Target, an HNH domain-containing protein from Rhizobiaceae: MRNSRKIKKLRNKAAQGQQWHCYYCREPMWDEDPRAFGERFSLSLGEALRYRCTAEHLHERGKAGADVERNVVAACRYCNRTRHRAKRPRDAASYAKHVRSRMEGGRWHPFRLRRQPDL

Starting binder, an antibody Fv: VH: QVQLVQSGAEVKKPGSSVKVSCKASGGNFGFYTISWVRQAPGQGLEYLGWIGTFPKSIKYNEKFKGRVTITADKSTSTAYMELSSLRSEDTAVYYCARLRVFVGYGEKPIDYWGQGTMVTVSS VL: DVVMTQSPLSLPVTLGQPASISCRSSQSIEKDSFNNSLYWFQQRPGQSPRRLIYKISNRASGVPDRFSGSGSGTDFTLKISRVEAEDVGVYYCMQSSRDGITFGQGTKLEIK

The predicted pose of the binder on its target:
Amino acid sequence: MRNSRKIKKLRNKAAQGQQWHCYYCREPMWDEDPRAFGERFSLSLGEALRYRCTAEHLHERGKAGADVERNVVAACRYCNRTRHRAKRPRDAASYAKHVRSRMEGGRWHPFRLRRQPDL
Amino acid sequence: QVQLVQSGAEVKKPGSSVKVSCKASGGNFGFYTISWVRQAPGQGLEYLGWIGTFPKSIKYNEKFKGRVTITADKSTSTAYMELSSLRSEDTAVYYCARLRVFVGYGEKPIDYWGQGTMVTVSS
Amino acid sequence: DVVMTQSPLSLPVTLGQPASISCRSSQSIEKDSFNNSLYWFQQRPGQSPRRLIYKISNRASGVPDRFSGSGSGTDFTLKISRVEAEDVGVYYCMQSSRDGITFGQGTKLEIK
Repeated sequence: MRNSRKIKKLRNKAAQGQQWHCYYCREPMWDEDPRAFGERFSLSLGEALRYRCTAEHLHERGKAGADVERNVVAACRYCNRTRHRAKRPRDAASYAKHVRSRMEGGRWHPFRLRRQPDL
Repeated sequence: QVQLVQSGAEVKKPGSSVKVSCKASGGNFGFYTISWVRQAPGQGLEYLGWIGTFPKSIKYNEKFKGRVTITADKSTSTAYMELSSLRSEDTAVYYCARLRVFVGYGEKPIDYWGQGTMVTVSS
Repeated sequence: DVVMTQSPLSLPVTLGQPASISCRSSQSIEKDSFNNSLYWFQQRPGQSPRRLIYKISNRASGVPDRFSGSGSGTDFTLKISRVEAEDVGVYYCMQSSRDGITFGQGTKLEIK
């Protein structure tokens, strides 16, 4: 799909309102500088890829005309891809509960962001 | 600990501009969304805007669009707020703050506020 | 623009009495929403503001349990179960949304 400018604008508006934290896991996200992100959190570039900011469609594309502000939030690459790799993807509300449960149990991201020493 | 230290008080004439600085220390500046808030004498808090330095993002209160410019210098961990075309109504204490509006699971937010910068606009 | 309206604007209270401050939002705020949320701040005389409540009802770090937040939709309340001398100051509600941040007008709490 080559509406990438429209999608990026929608994502950026959502991310700004979310202070560049993932809609689902609530971890920080990066946009254009994975090296700076990796340096901040002591991640390799490969590890940092999980936290790339992406446009997340609450209702999947091909329903209800998907690319509108009410349907687009910002989610990290891992949360977005994991939701949509499932055989039957959960709806956004159910998925948010699933990710919350896994984050609270320490079982979502294998590479945890370490904030405490710098804050 | 994160500390936000602001530049000193300023006295300005109407029609001029003021630029207030906010230097962050004790943390990684690249995380912070720095917000600017002012308070006129005897009055409430008024939001001016914010800047994030990673990813870069800027949001202004529409009331001040065209008069306020918010910038940041990552190399010195300093944010700036410039207000132009000053009027007597702009007399206020100007605060920078790191305000957490979105918190992770199980987190309790910790905010940091600068000490405030008094800007007096008088003839 | 989201408008936040507080009442009362002035609240004289006898030490040990409960206090209640209302805040109304021109837009609905959903509990546990990613899109917006509601907060309460305290500003003691001569000090910078500090956060008391985040996400409607959660106390920030170091805030005594006599402070509580509640509400839903457009109507929100900060309660202080037993006012102490250190509680003197101005209390602000604040909303945050994709459209920005807005404060209420403030409520000045004074000891009678």

All structures and binding effects described here come from computation, not measurement. Numbering is sequential along each chain and follows no antibody scheme.

The site centres on target residues Q16 to P28, which run from a helix into a loop. In the starting model, CDR-H3 lies along this stretch, touching target Q19, H21 and R26 and reaching across to target R100, M103 and R115. CDR-H2 meets target Q16, W20 and the helix bearing A36 and F37, while CDR-H1 touches target R40 and the terminal L119. The light chain has a smaller share, including light-chain F34 against target Y23 and R26. Each trial is built on and compared with the current lead, initially the starting binder.

Trial 1 is heavy-chain F54->N, in CDR-H2, where the phenylalanine rests against target D33, A36 and F37. The variant brings no predicted gain or loss, and the current lead stays. The asparagine makes no lasting contact, while heavy-chain F102 picks up target Q18. Either the ring contributes little or the new contact makes up for it.

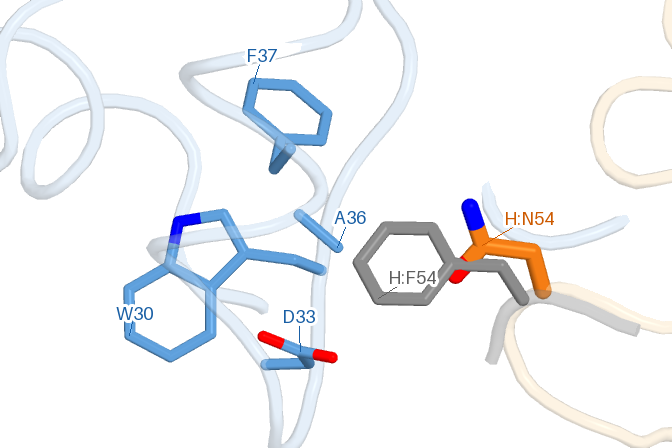
Heavy-chain F54->N, with the old side chain gray, the new one orange, and target W30, D33, A36 and F37 blue. Dashes in these pictures mark polar contacts in a single prediction; the text counts only contacts that most of the models share.

Trial 2, heavy-chain P55->D, replaces the neighbouring proline, which sits against target W20. With this mutation, the binder is predicted to hold the target more loosely, and it is set aside. No reliable bound structure emerges. A charged group is plausibly a poor substitute for a nonpolar ring beside tryptophan, and the loop may also miss proline's rigidity.

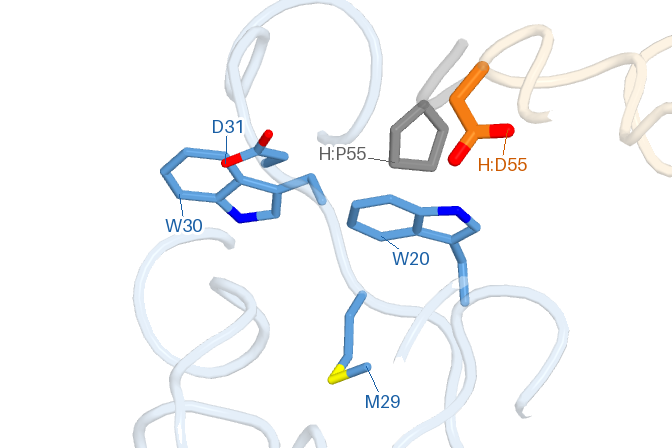
Heavy-chain P55->D beside target W20, M29, W30 and D31.

Trial 3 combines heavy-chain I58->T and F102->Y. The isoleucine, in CDR-H2, hydrogen-bonds through its backbone to target Q16, and the phenylalanine, in CDR-H3, lies against target H21 and R26. Predicted binding is on par with the current lead, so neither is kept. The threonine retains the backbone bond, which needs no particular side chain. The tyrosine shifts to target G17, Q18 and Q19, suggesting that an aromatic ring can settle here in more than one way.

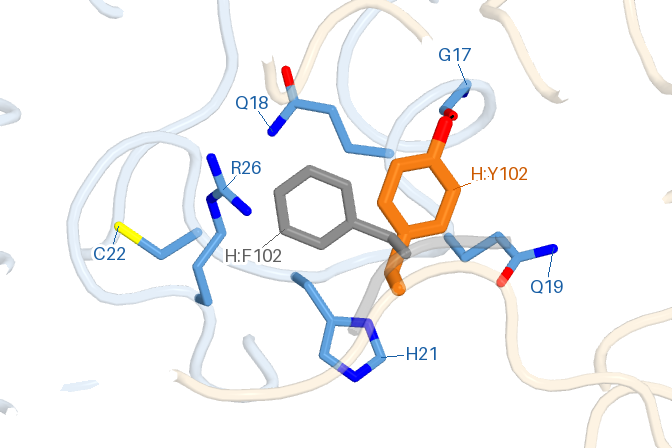
Heavy-chain F102->Y among target G17, Q18, Q19, H21 and R26.

Trial 4 makes heavy-chain Y112->M at the end of CDR-H3, where the tyrosine has no consistent contact with the target. Engineered into the current lead, the mutation preserves modelled binding and is not adopted. The methionine also stays off the target, which probably explains the indifference.

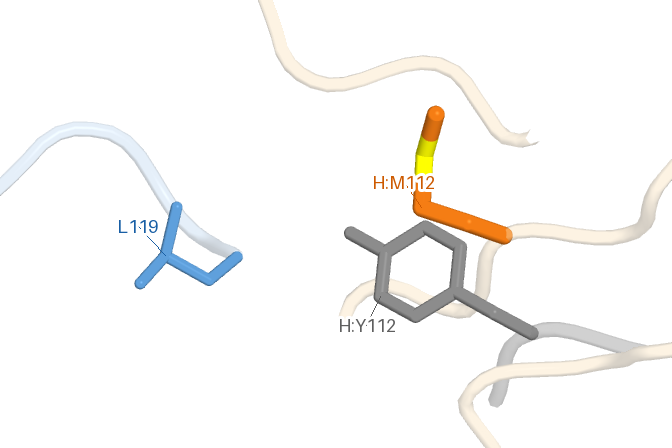
Heavy-chain Y112->M, shown with target L119.

Trial 5 is heavy-chain W50->M, at a CDR-H2 tryptophan that leans on target Q16. When you put it into the binder, predicted affinity holds, and the current lead is unchanged. The methionine only grazes target Q16, and light-chain R98 gains a contact with target E69. The large ring appears dispensable in this setting.

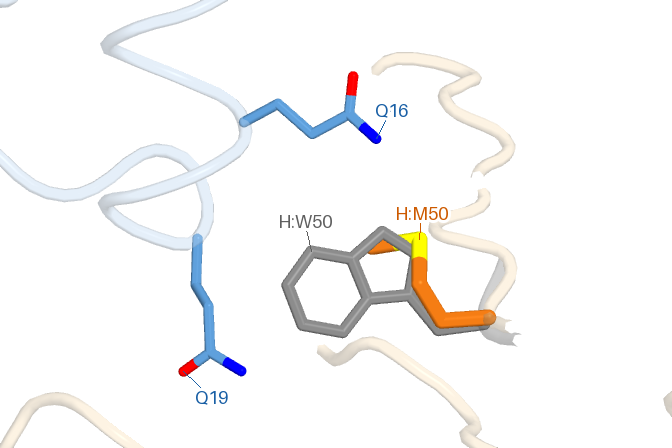
Heavy-chain W50->M near target Q16 and Q19.

Trial 6, heavy-chain T33->N, changes a CDR-H1 threonine that just brushes target Q19. The variant is computed to bind about as well as the current lead and is not carried forward. The asparagine sits more fully against target Q19, but that closer contact brings no evident benefit.

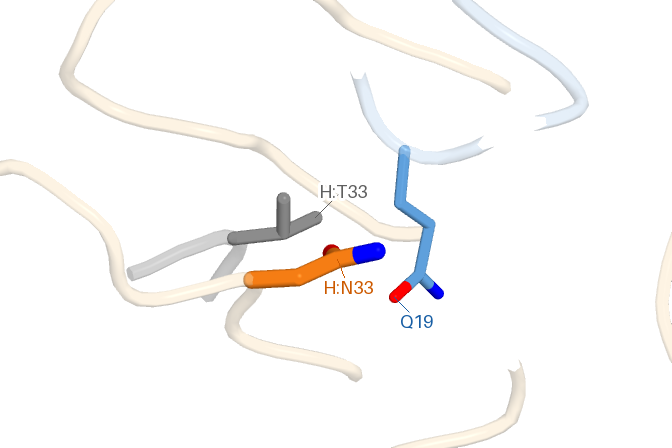
Heavy-chain T33->N next to target Q19.

Trial 7 is heavy-chain Y105->D. This CDR-H3 tyrosine hydrogen-bonds to the backbone of target Y24 and nestles against target C25, R26, R100 and M103. Here the prediction is for much looser binding, and the mutation is dropped. The variant cannot be placed on the target with confidence. Although aspartate might seem suited to two nearby arginines, its short side chain probably cannot replace the broad surface that the ring offers them and the sulfur-containing residues.

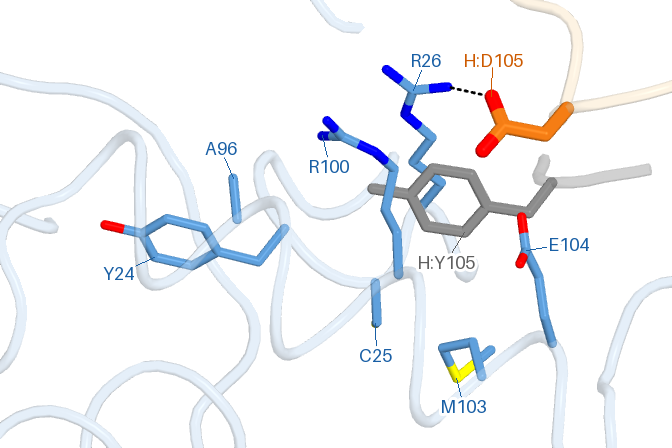
Heavy-chain Y105->D with target Y24, C25, R26, R100 and M103.

Trial 8 pairs heavy-chain I58->L with heavy-chain G104->K. The isoleucine makes its backbone bond to target Q16, and the CDR-H3 glycine lightly touches target R26. The pair is expected to bind far more weakly than the current lead and is discarded. There is no dependable pose to inspect. Leucine is a conservative change, so suspicion falls on the long, positive lysine beside a target arginine, though neither mutation is tested alone.

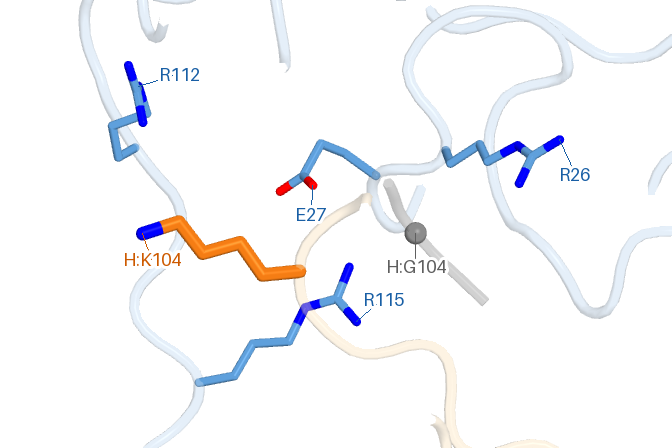
Heavy-chain G104->K laid onto the earlier design's pose, with target R26, E27, R112 and R115.

Trial 9 introduces heavy-chain F54->W and E107->W. The phenylalanine contacts target D33, A36 and F37, while the CDR-H3 glutamate forms a salt bridge with target R115. Built into the current lead, the mutations loosen predicted binding and are not kept. The bound arrangement is uncertain. Losing the salt bridge is one reasonable explanation, and crowding by a larger ring at heavy-chain position 54 is another.

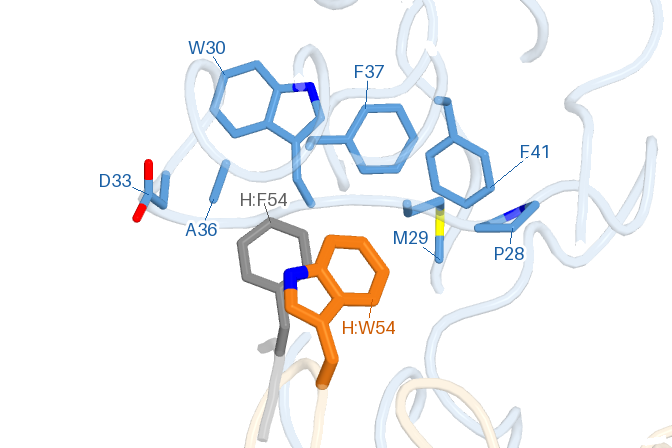
Heavy-chain F54->W with target W30, D33, A36, F37 and F41.

Trial 10 makes heavy-chain S57->E and Y112->W. The CDR-H2 serine sits against target Q16, whereas the tyrosine has no regular partner. When you put both into the binder, computed affinity falls sharply, so the current lead stands. No trustworthy complex is obtained. Since heavy-chain position 112 tolerates methionine, a longer, charged residue in the serine's place seems the likelier problem, but the bulky tryptophan cannot be cleared.

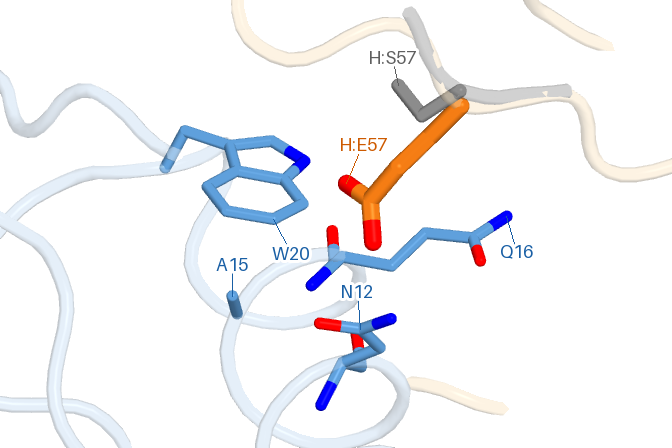
Heavy-chain S57->E laid onto the earlier design's pose, with target N12, A15, Q16 and W20.

Trial 11 is heavy-chain F102->R, replacing the ring that meets target H21 and R26. The variant is predicted to bind far worse and is dropped. Its contacts cannot be assigned reliably. Given that tyrosine is tolerated here, the position seems to suit an uncharged aromatic ring, and an arginine may both lose that packing and repel target R26.

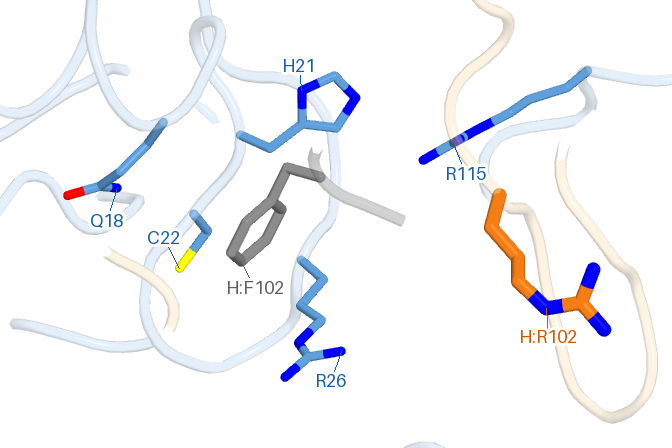
Heavy-chain F102->R laid onto the earlier design's pose, with target Q18, H21, C22, R26 and R115.

Trial 12 changes two glycines, with heavy-chain G26->V and G104->V. The first, in CDR-H1, has no stable target contact, and the second skims target R26. Modelled binding is much like that of the current lead, and neither is retained. Heavy-chain V26 stays off the target, heavy-chain V104 grazes target R26, E27 and R115, and heavy-chain F29 and Y112 now reach target L119. Heavy-chain position 104 thus appears to have room for a small, uncharged side chain.

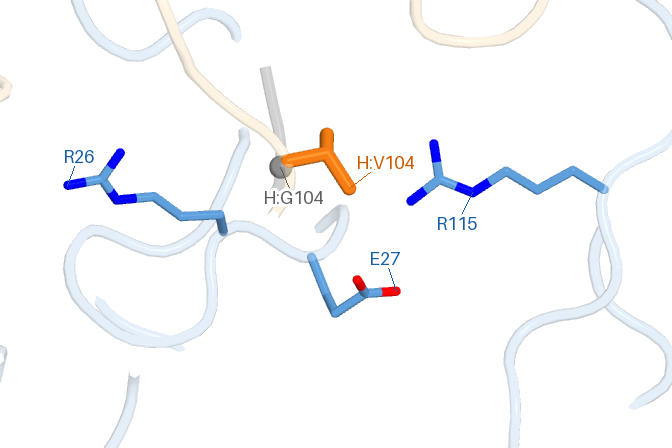
Heavy-chain G104->V near target R26, E27 and R115.

Trial 13 combines heavy-chain F102->R with light-chain F34->L, in CDR-L1. Both rings touch target R26, with the first also meeting target H21 and the second target Y23. Binding is predicted to be far looser than in the current lead, and the pair is rejected. No convincing pose is found. The arginine alone produces a large loss, so this says little about the leucine.

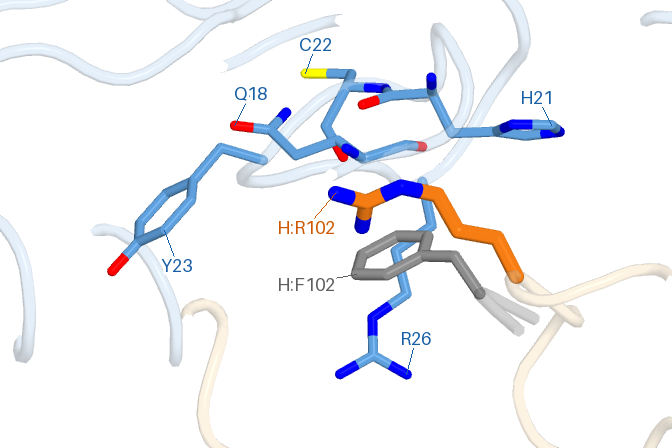
Heavy-chain F102->R laid onto the earlier design's pose, with target Q18, H21, C22, Y23 and R26.

Trial 14 is light-chain N35->L, at a CDR-L1 asparagine with no sustained target contact. Engineered into the current lead, the mutation tightens predicted binding, and this variant becomes the current lead. The leucine rests against target Y23. A nonpolar side chain covering part of that ring probably extends the hydrophobic patch begun by light-chain F34.

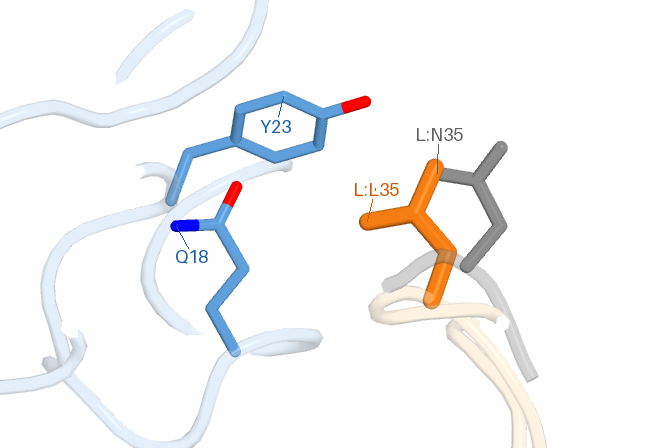
Light-chain N35->L beside target Q18 and Y23.

Trial 15 makes heavy-chain R98->S and E107->W, both in CDR-H3. In the current lead, the arginine hydrogen-bonds to the backbone of target L119, and the glutamate lies against target R114 in a salt bridge. When you put these into the binder, predicted affinity drops steeply, and they are left behind. The model gives no secure placement. Removing two polar links may unsettle the loop. Both variants containing heavy-chain E107->W fare worse, but neither isolates it.

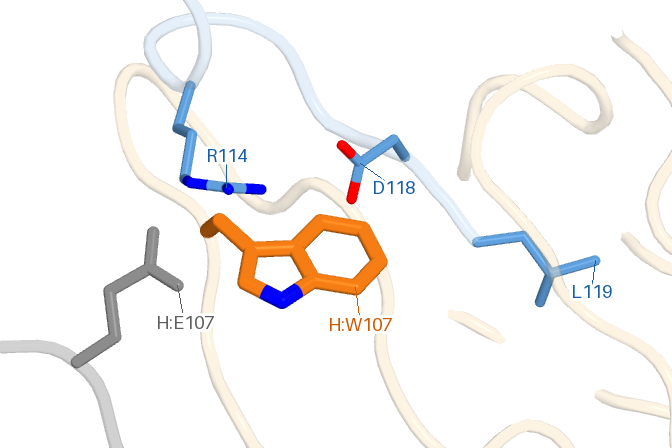
Heavy-chain E107->W laid onto the earlier design's pose, with target R114, D118 and L119.

Trial 16 pairs heavy-chain V101->I and G104->S, in CDR-H3. The valine sits against target Q19, and the glycine makes only glancing contact with target R26 and R114. The variant is predicted to bind far better and takes over as the current lead. The isoleucine hydrogen-bonds through its backbone to target Q19, and the serine bonds to target E27 and the backbone of target R26. Elsewhere, the backbones of heavy-chain G27 and K56 gain bonds to target L119 and W20 respectively, and heavy-chain W50 meets target G17, while heavy-chain Y105 loses its bond to target Y24. A small hydroxyl-bearing side chain plausibly satisfies polar groups that glycine and valine cannot, without lysine's bulk or charge. The credit still belongs to the pair.

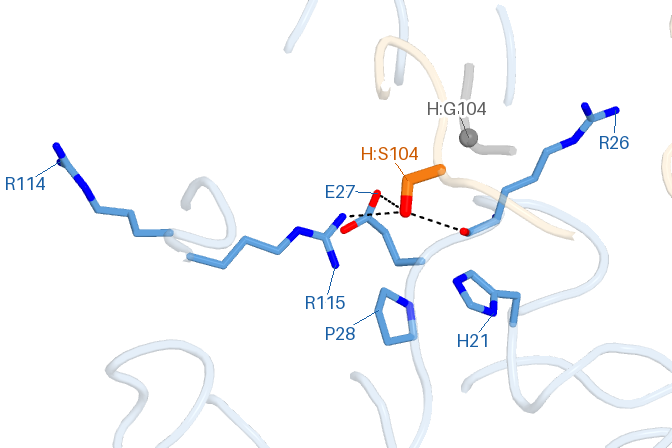
Heavy-chain G104->S with target H21, R26, E27, P28, R114 and R115.

The best design overall carries light-chain N35->L with heavy-chain V101->I and G104->S. It is predicted to bind far better than the starting binder, with moderate confidence in the modelled interface.

Its sequence: VH: QVQLVQSGAEVKKPGSSVKVSCKASGGNFGFYTISWVRQAPGQGLEYLGWIGTFPKSIKYNEKFKGRVTITADKSTSTAYMELSSLRSEDTAVYYCARLRIFVSYGEKPIDYWGQGTMVTVSS VL: DVVMTQSPLSLPVTLGQPASISCRSSQSIEKDSFLNSLYWFQQRPGQSPRRLIYKISNRASGVPDRFSGSGSGTDFTLKISRVEAEDVGVYYCMQSSRDGITFGQGTKLEIK

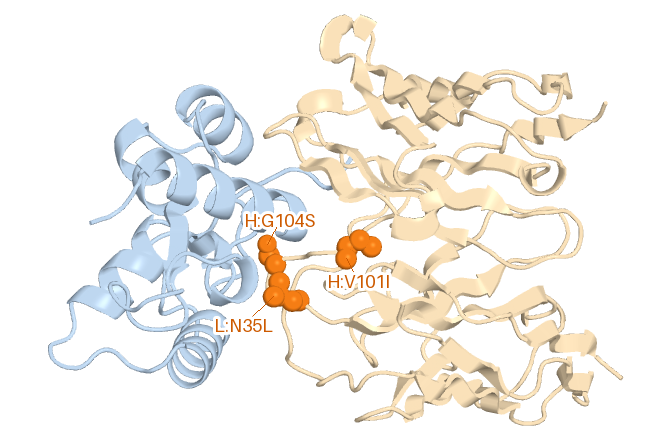
The whole final complex, with the target pale blue, the binder pale orange and the side chains that differ from the start as orange spheres.

The predictions favor a binder that covers the target from Q18 to E27 with CDR-H3, supported by CDR-L1. They point to aromatic rings at heavy-chain 102, near target H21, and heavy-chain 105, against target C25, R26, R100 and M103. They also favor heavy-chain I101 together with a small hydrogen-bonding serine at heavy-chain 104, and a nonpolar leucine at light-chain 35, joining light-chain F34 on target Y23. Heavy-chain P55 is worth keeping against target W20. So, on evidence from paired mutations only, are the small heavy-chain S57 and the charged heavy-chain R98 and E107, the latter two forming salt bridges with target D118 and R115 in the final model.

Heavy-chain positions 26, 33, 50, 54, 58 and 112 each accept at least one substitution without predicted benefit. The main thing to avoid is new charge at close contacts: every variant that adds it at heavy-chain 55, 57, 102, 104 or 105 is predicted to bind worse, even where an opposite charge lies nearby on the target.